The target is an LXG domain-containing protein from Paenibacillus, or possibly one domain of it. The binder is an antibody Fv, numbered sequentially along each chain rather than by an antibody convention.

Target sequence: MFGLSRANNDVKSLEAAQELLSALETLKGRLNTAFKDRVIDTGYYQSVRADTHSIEQTLRTFALHHERSYNRSVGFVERMQQQQPKGMLSK

Starting design: VH: EVQLQQSGAELARPGASVKLSCKASGYVFMLYTMQWVKQRPGQGLEWIGAINPLKGKTRYIQNFKGKATLTADKSSSTAYMQLSSLASEDSAVYYCARSLGTNGNSPLEYWGQGTSVTVSS VL: DIVMTQSPASLSMAIGEKVTIRCITSTDIDDYLNWYQQKPGEPPKLLISEAYFRQPGVPSRFSSSGYGTDFVFTIENMLSEDVADYYCLQTYSSLFTFGGGTKLEIK

Structure prediction before any mutation:
């Protein structure tokens, strides 16, 4: 029971991370277009790209944590089922 | 480093089924859509469909509905494609490919090496 | 499904010549058009995303332009290493479609 609740929370966290990373990808696309069209200069472009990269690294670390947490919860339940004594499974 | 390792070549008879695998490493598997592409010998690329491993949501082009079934195993970071009711036109190389970004509509950037499926009558 | 009409189906060019490949779409796809190169025995390689953005490591002689339904891919100053098959891919729809491909050979 509690393992499934934790796994569901990990999925919600991964969904949030996916949505935020996708929004940053859209932002980077608009920055690239603005830079290509010379609306922004190299210094501003590089500064905003660096800030975006820092945020992406944080979100990827957050996502990695929740993927590992999800897999530990689900893997534990699966291993418990496989490691039950034969007598218990037969009965 | 992002890597997609696909299962080995398959030789099958008409009417059989095969299940191809694509093991991912070097990234957070659940963040990215896995996509599948068919290429018959000497022919062009055909997009089959995609799976979001996080929720298991799938999309298929019409020609592959009922032919291909996409699944993913989060704990092993492995995507699968099952091809059913094999016929000679299913003989092809099949690629898995990860999206460039986390947006499900991102183009394919990282490709597996391909799995050859041969259906002999 | 969005139909992608890629032309020409095959093309023979001399070293140093300009290569032009077109991709026409059945519906407006904004700039969600991508270009791939595939050499024999290899998986495809993404060269240009979203009509304009050259991927890292791709030489500047490769370029693309277009918006809506009419897209052009160009190789300036063809080299022997550019011999390959080329494909456009639309990513506007949730159901992607490839163009029919262009086989590029040395004359």
């Amino acid at each position: 029971m509690f393992g499934l609740s934790r796994a569901n929370n990990d999925v919600k966290s991964l969904e949030a991370a996916q949505e935020l990373l996708s929004a940053l990808e859209t932002l980077k696309g608009r920055l690239n277009t603005a830079f290509k069209d010379r609306v922004i200069d190299t210094g501003y472009y590089q500064s905003v790209r660096a800030d975006t990269h820092s945020i992406e690294q944080t979100l990827r670390t957050f996502a990695l944590h929740h993927e590992r947490s999800y897999n530990r919860s689900v893997g534990f339940v699966e291993r418990m089922q496989q490691q039950q004594p034969k007598g218990m499974l037969s009965k | 480093e992002v890597q997609l390792q696909q299962s080995g070549a398959e030789l099958a008879r008409p009417g059989a089924s095969v299940k191809l695998s694509c093991k991912a490493s070097g990234y957070v598997f659940m963040l990215y859509t896995m996509q599948w592409v068919k290429q018959r010998p000497g022919q062009g690329l055909e997009w089959i469909g995609a799976i979001n491993p996080l929720k298991g949501k799938t999309r298929y082009i019409q020609n592959f509905k009922g032919k291909a079934t996409l699944t993913a195993d989060k704990s092993s970071s492995t995507a699968y494609m099952q091809l059913s009711s094999l016929a000679s036109e299913d003989s092809a190389v099949y690629y898995c490919a990860r999206s460039l970004g986390t947006n499900g509509n991102s183009p394919l950037e990282y490709w597996g090496q391909g799995t050859s499926v041969t259906v002999s009558s | 499904d969005i139909v992608m009409t890629q032309s020409p189906a095959s093309l023979s060019m001399a070293i140093g010549e300009k290569v032009t490949i077109r991709c026409i779409t059945s519906t407006d796809i904004d700039d969600y058009l991508n270009w791939y190169q595939q050499k024999p025995g290899e998986p495809p390689k993404l060269l240009i995303s979203e009509a304009y953005f050259r991927q890292p490591g791709v030489p500047s002689r490769f370029s693309s332009s277009g918006y809506g339904t009419d897209f052009v891919f160009t190789i300036e100053n063809m080299l022997s290493e550019d011999v390959a098959d080329y494909y456009c891919l639309q990513t506007y729809s949730s159901l992607f479609t490839f163009g029919g491909g262009t086989k590029l050979e040395i004359k």

The site is helical, spanning target Val11 to Lys36 and Arg60 to Asn71. At the start, heavy CDR-H1 lies against Leu14, Gln18 and the surface around Glu67, CDR-H2 reaches Glu15, and CDR-H3 meets Leu21, Ser22 and Glu25. Light Phe53 rests on target Asn32. All structures and outcomes here are computational predictions, not measurements, so any effect on binding is at best an informed guess.

Heavy T102S scores below the starting design, the initial running best. In CDR-H3, heavy Thr102 packs against target Leu21 and hydrogen-bonds to Ser22 and Glu25. Serine keeps only the backbone bond to Glu25, and neighboring heavy Asn103 loses its backbone bond to Ser22. Since the hydroxyl remains, the missing methyl group probably matters for seating the loop.

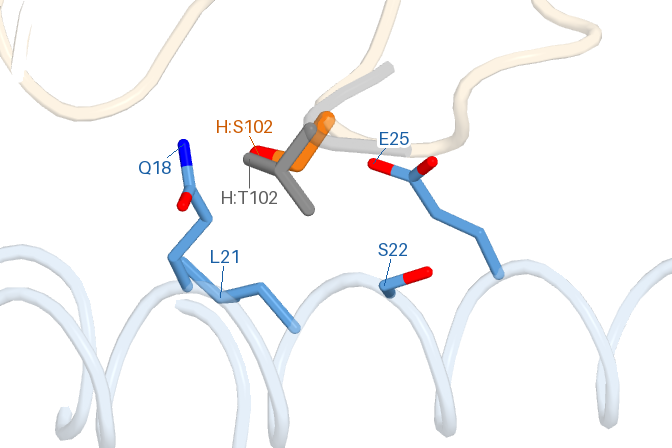
Heavy T102S near target Gln18, Leu21, Ser22 and Glu25, with the old side chain in gray, the new one in orange and target residues in blue. Throughout, dashed lines are the polar contacts of just the one model drawn; the description keeps to bonds found in a majority of the models.

Heavy L54F/G101E/N103Q scores about level with the running best, which stays. The Fv adopts a different pose, in which heavy Phe54 loses the leucine's packing on target Val11, Leu14 and Glu15, and heavy Gln103 trades backbone bonds to Ser22 and Glu25 for packing on Gln18. Heavy Glu101 reaches target Leu21 but sits near the like charges of Glu25 and Glu56. Gains and losses may cancel.

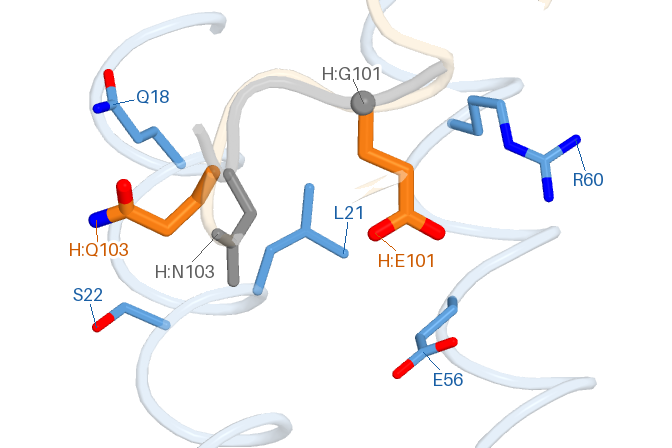
Heavy N103Q and G101E near target Gln18, Leu21, Ser22, Glu56 and Arg60, with the old binder laid onto the new pose.

Heavy V28K/L31F with light F53L scores far below the running best. The model cannot place this variant reliably, so only the old contacts offer clues. Heavy Val28 lies on target Ala63, Leu64 and Glu67, while heavy Leu31 fits among Ala17, Gln18, Leu21 and Ala63. Larger side chains may crowd these spots, but the change at light Phe53, beside target Asn32, could also contribute.

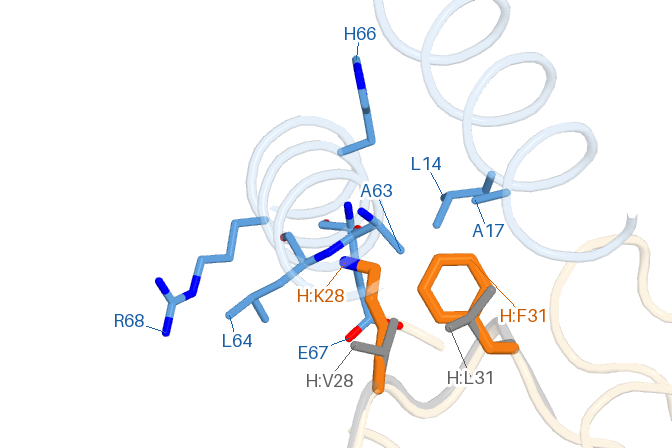
Heavy L31F and V28K laid onto the earlier pose, near target Leu14, Ala17, Ala63, Leu64, Glu67 and their neighbors.

Heavy S106T leaves the score essentially unchanged and is not kept. Heavy Ser106 only grazes target Glu25, and threonine makes no lasting contact, so little is at stake in this setting.

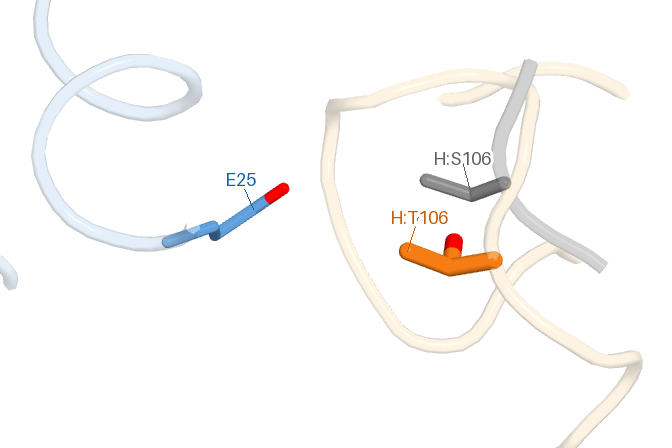
Heavy S106T beside target Glu25.

With heavy M30N/L31G/T102H, the variant scores neither above nor below the running best and is set aside. The pose changes. Heavy Asn30 loses the methionine's contacts with target Leu14, Glu67 and Tyr70, heavy Gly31 retains just the backbone bond to Gln18, and heavy His102 bonds to Gln18 instead of Ser22 and Glu25. These contacts do not explain how so much packing is lost without a penalty.

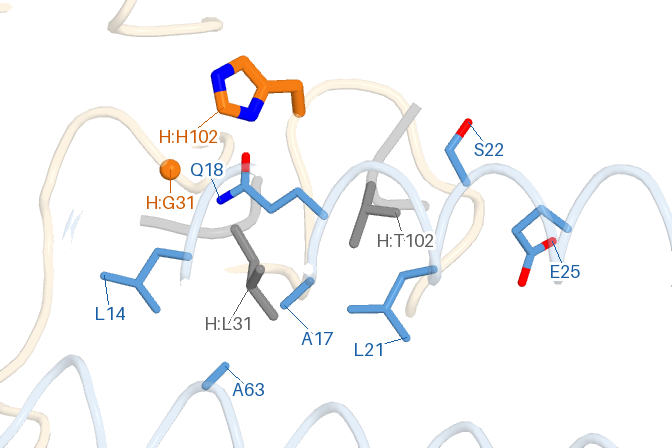
Heavy L31G and T102H with target Leu14, Ala17, Gln18, Leu21, Ser22, Glu25 and Ala63.

Heavy G101A falls below the running best. Alanine packs against target Glu25, which glycine only brushes, but heavy Thr102 loses its bonds to Glu25 and heavy Asn103 its backbone bond to Ser22. In this pose, even a methyl group seems to disturb the loop's hydrogen bonding.

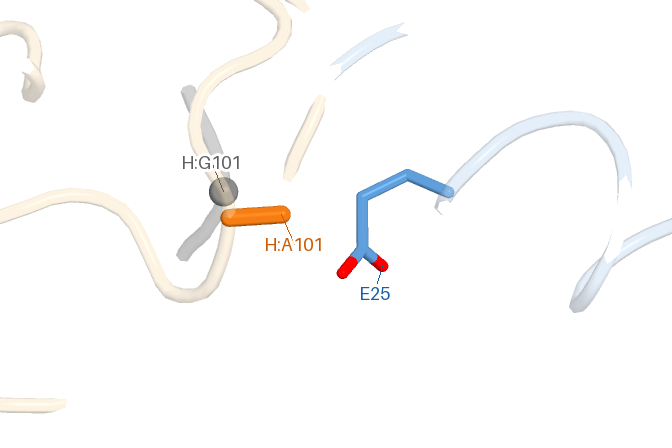
Heavy G101A beside target Glu25.

Heavy Y32A/N52L/K55Q also scores below the running best. Alanine removes the hydrogen bond from heavy Tyr32 to target Arg60, and glutamine gives up the packing of heavy Lys55 on Glu15, along with a complementary charge. Heavy Leu52 finds no partner. The pose shifts, moving heavy Leu31 from target Ala17, Gln18 and Ala63 toward Leu14. The cost cannot be assigned to one edit.

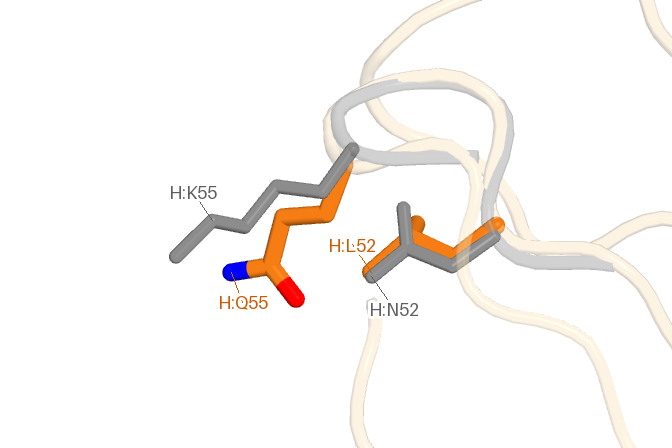
Heavy K55Q and N52L, with the old binder laid onto the new pose and no target residue near enough to draw.

For heavy V28P/L31N with light F53V, the score drops far below the running best, and no dependable binding mode emerges. Proline restricts the CDR-H1 backbone beside target Glu67, asparagine puts a polar group on the largely nonpolar patch around Ala17 and Leu21, and valine shortens the side chain facing Asn32. Any of these could be responsible.

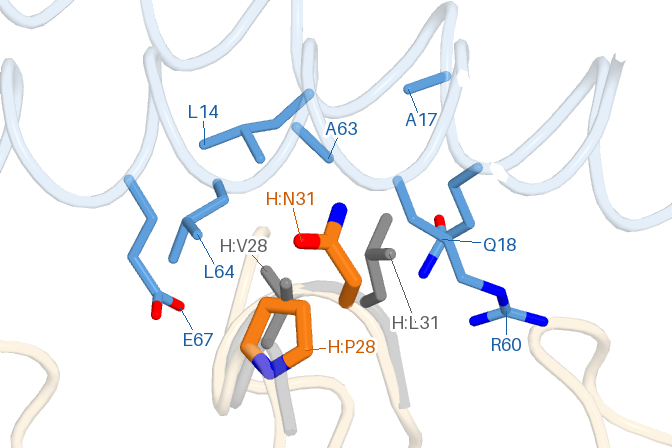
Heavy L31N and V28P laid onto the earlier pose, near target Leu14, Ala17, Gln18, Arg60, Ala63, Leu64 and Glu67.

Heavy Y32N/G101K with light Y52W comes in below the running best. Light Trp52 packs on target Phe35 and Lys36, where tyrosine scarcely reaches Lys36. However, heavy Asn32 loses the bond to target Arg60, and heavy Lys101, though packed on Glu25, approaches the positive Lys28. Heavy Leu31 also loses its bond to Gln18. These costs apparently outweigh the added packing.

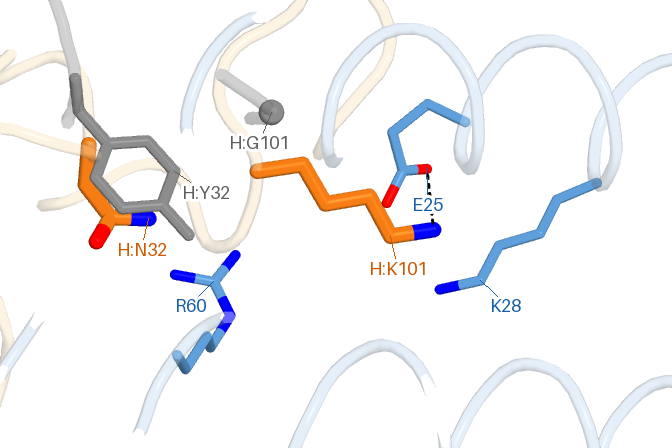
Heavy G101K and Y32N with target Glu25, Lys28 and Arg60.

Heavy M30T/N103R with light F53H scores far below the running best, and its position on the target is uncertain. Threonine may be too short to span target Leu14, Glu67 and Tyr70 as heavy Met30 does. Arginine adds bulk where heavy Asn103 lies close to Ser22 and Glu25, and histidine makes the contact with Asn32 more polar. Their separate effects are unknown.

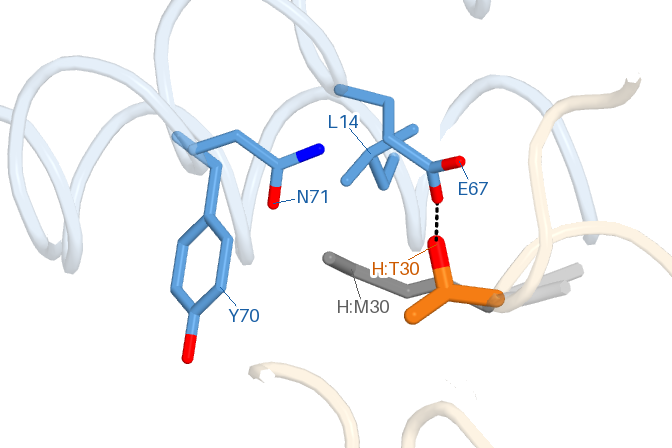
Heavy M30T with target Leu14, Glu67, Tyr70 and Asn71.

Heavy G56D with light Y52E/F53M scores above the running best and replaces it. Light Glu52 turns a glancing contact with target Lys36 into a salt bridge. Light Met53 touches Asn32 less than phenylalanine does, and heavy position 56 stays clear of the target. Elsewhere, heavy Leu54 gains packing on Gln18 and heavy Thr102 a backbone bond to Ser22. The charge pair is a plausible source of the gain, though it is not tested alone.

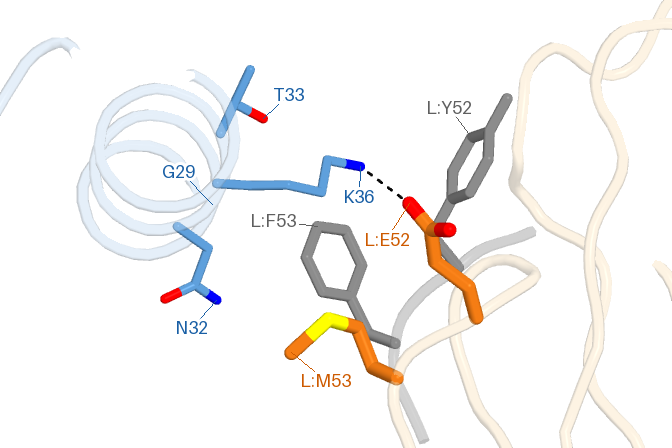
Light F53M and Y52E with target Gly29, Asn32, Thr33 and Lys36.

Heavy T102V scores above this new running best and is carried forward. Valine has threonine's branched shape, with a methyl in place of the hydroxyl. It gives up the bonds to target Ser22 and the side-chain bond to Glu25, but packs on Gln18, Leu21 and Ser22 and keeps the backbone bond to Glu25. Light Met53 also settles onto Asn32. Together with the serine result, this suggests that compact packing matters more here than a hydroxyl.

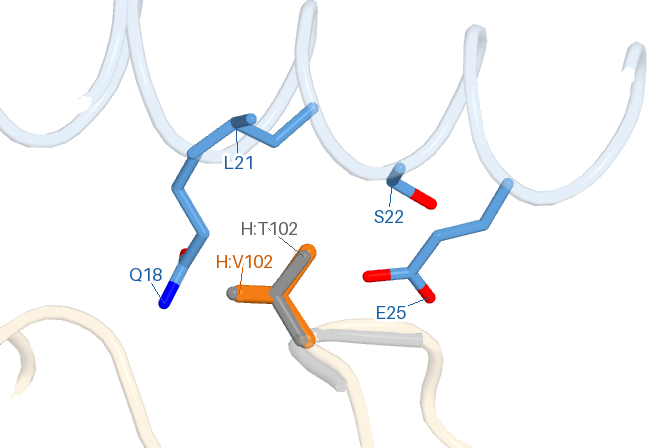
Heavy T102V with target Gln18, Leu21, Ser22 and Glu25.

Heavy F29Y/N52D/V102L scores below the running best. Heavy Tyr29 preserves the backbone bond to target Glu67, and heavy Asp52 only skims Gln18, to which heavy Lys55 now bonds. Heavy Leu102 packs on Glu25 in place of Gln18, and light Met53 loses its packing on Asn32. Leucine may be too long for the spot, although the other edits could share the cost.

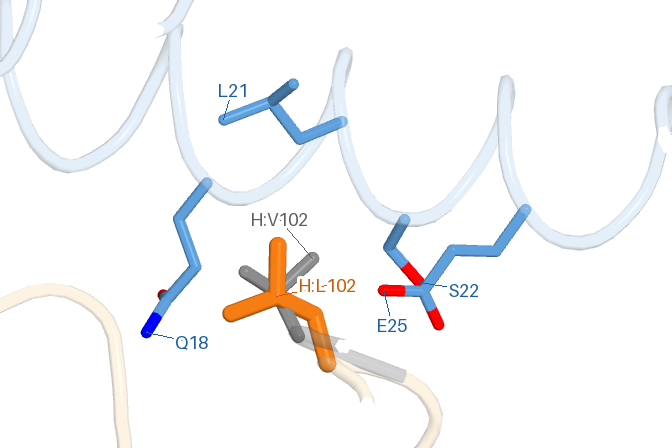
Heavy V102L with target Gln18, Leu21, Ser22 and Glu25.

Heavy N52V roughly ties with the running best and is not retained. Valine makes marginal contact with target Gln18, where asparagine has no stable partner. Heavy Leu31 and Asn103 gain packing on target Leu14 and Glu25, respectively, while heavy Leu54 leaves Val11, apparently an even exchange.

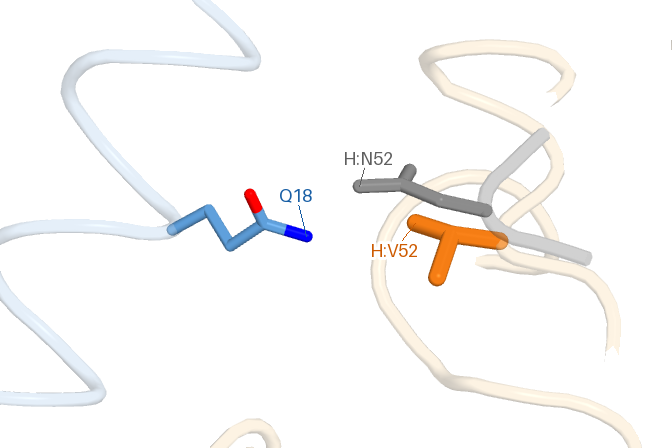
Heavy N52V beside target Gln18.

Heavy T33W/N52V/L100E scores above the running best and is kept. Heavy positions 33 and 100 make no persistent target contact before or after, and Val52 again grazes Gln18. The shifts seen with N52V recur, and heavy Ser106 gains a hydrogen bond to target Glu25. Heavy Leu31 leaves Ala63, and light Glu52 loses its salt bridge to Lys36. Because N52V alone is neutral, the gain probably involves T33W or L100E, perhaps through loop shape, but the contacts do not settle the cause.

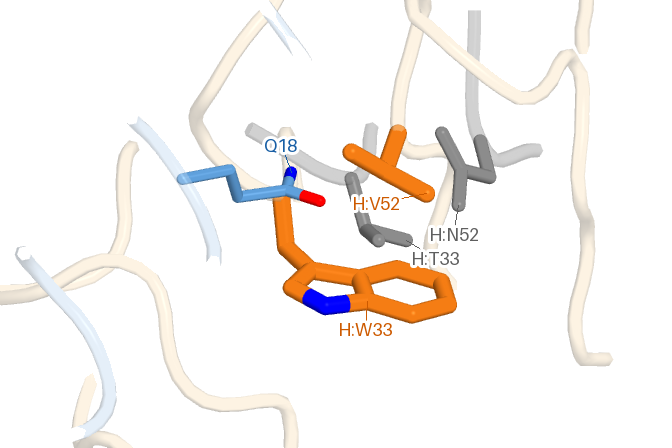
Heavy N52V and T33W near target Gln18.

The best design overall carries heavy T33W/N52V/G56D/L100E/T102V and light Y52E/F53M. It scores far above the start, and its interface is predicted with confidence.

Final design: VH: EVQLQQSGAELARPGASVKLSCKASGYVFMLYWMQWVKQRPGQGLEWIGAIVPLKDKTRYIQNFKGKATLTADKSSSTAYMQLSSLASEDSAVYYCARSEGVNGNSPLEYWGQGTSVTVSS VL: DIVMTQSPASLSMAIGEKVTIRCITSTDIDDYLNWYQQKPGEPPKLLISEAEMRQPGVPSRFSSSGYGTDFVFTIENMLSEDVADYYCLQTYSSLFTFGGGTKLEIK

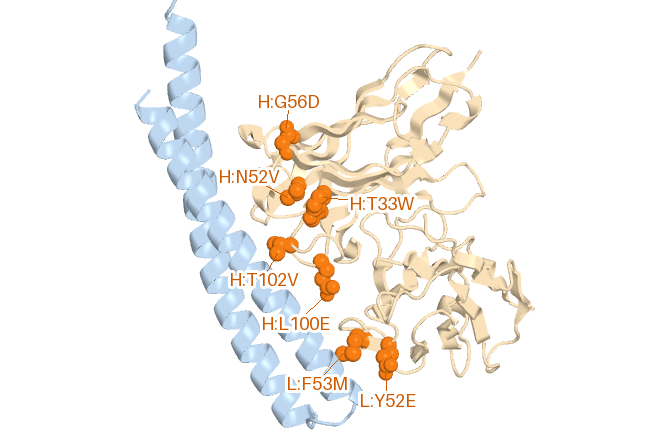
The whole final complex, with the target in pale blue, the binder in pale orange and side chains that differ from the start as orange spheres.

Against this target, the predictions favor nonpolar packing secured by backbone hydrogen bonds. Heavy Val28, Met30, Leu31 and Leu54 cover target Leu14, Gln18, Ala63, Leu64, Glu67 and Tyr70, while the CDR-H1 backbone bonds to Gln18 and Glu67. Heavy framework Lys74 adds contacts with Tyr70 and Asn71. In CDR-H3, the preferred arrangement is glycine at 101, a small, branched, nonpolar residue at 102 against target Leu21, and polar Asn103 and Ser106 facing Ser22 and Glu25. Acidic light-chain residues appear to suit the far end of the site: in the final model, light Asp31 forms the salt bridge to target Lys36, while light Glu50, Glu52 and Met53 gather around Asn32 and Lys36.

The predictions disfavor serine at heavy 102 and, in this pose, added bulk at heavy 101. They also argue for caution in replacing heavy Tyr32, Val28, Met30 or Leu31, although these are changed only in combinations, and one variant loses both Met30 and Leu31 without penalty by binding in another modelled pose.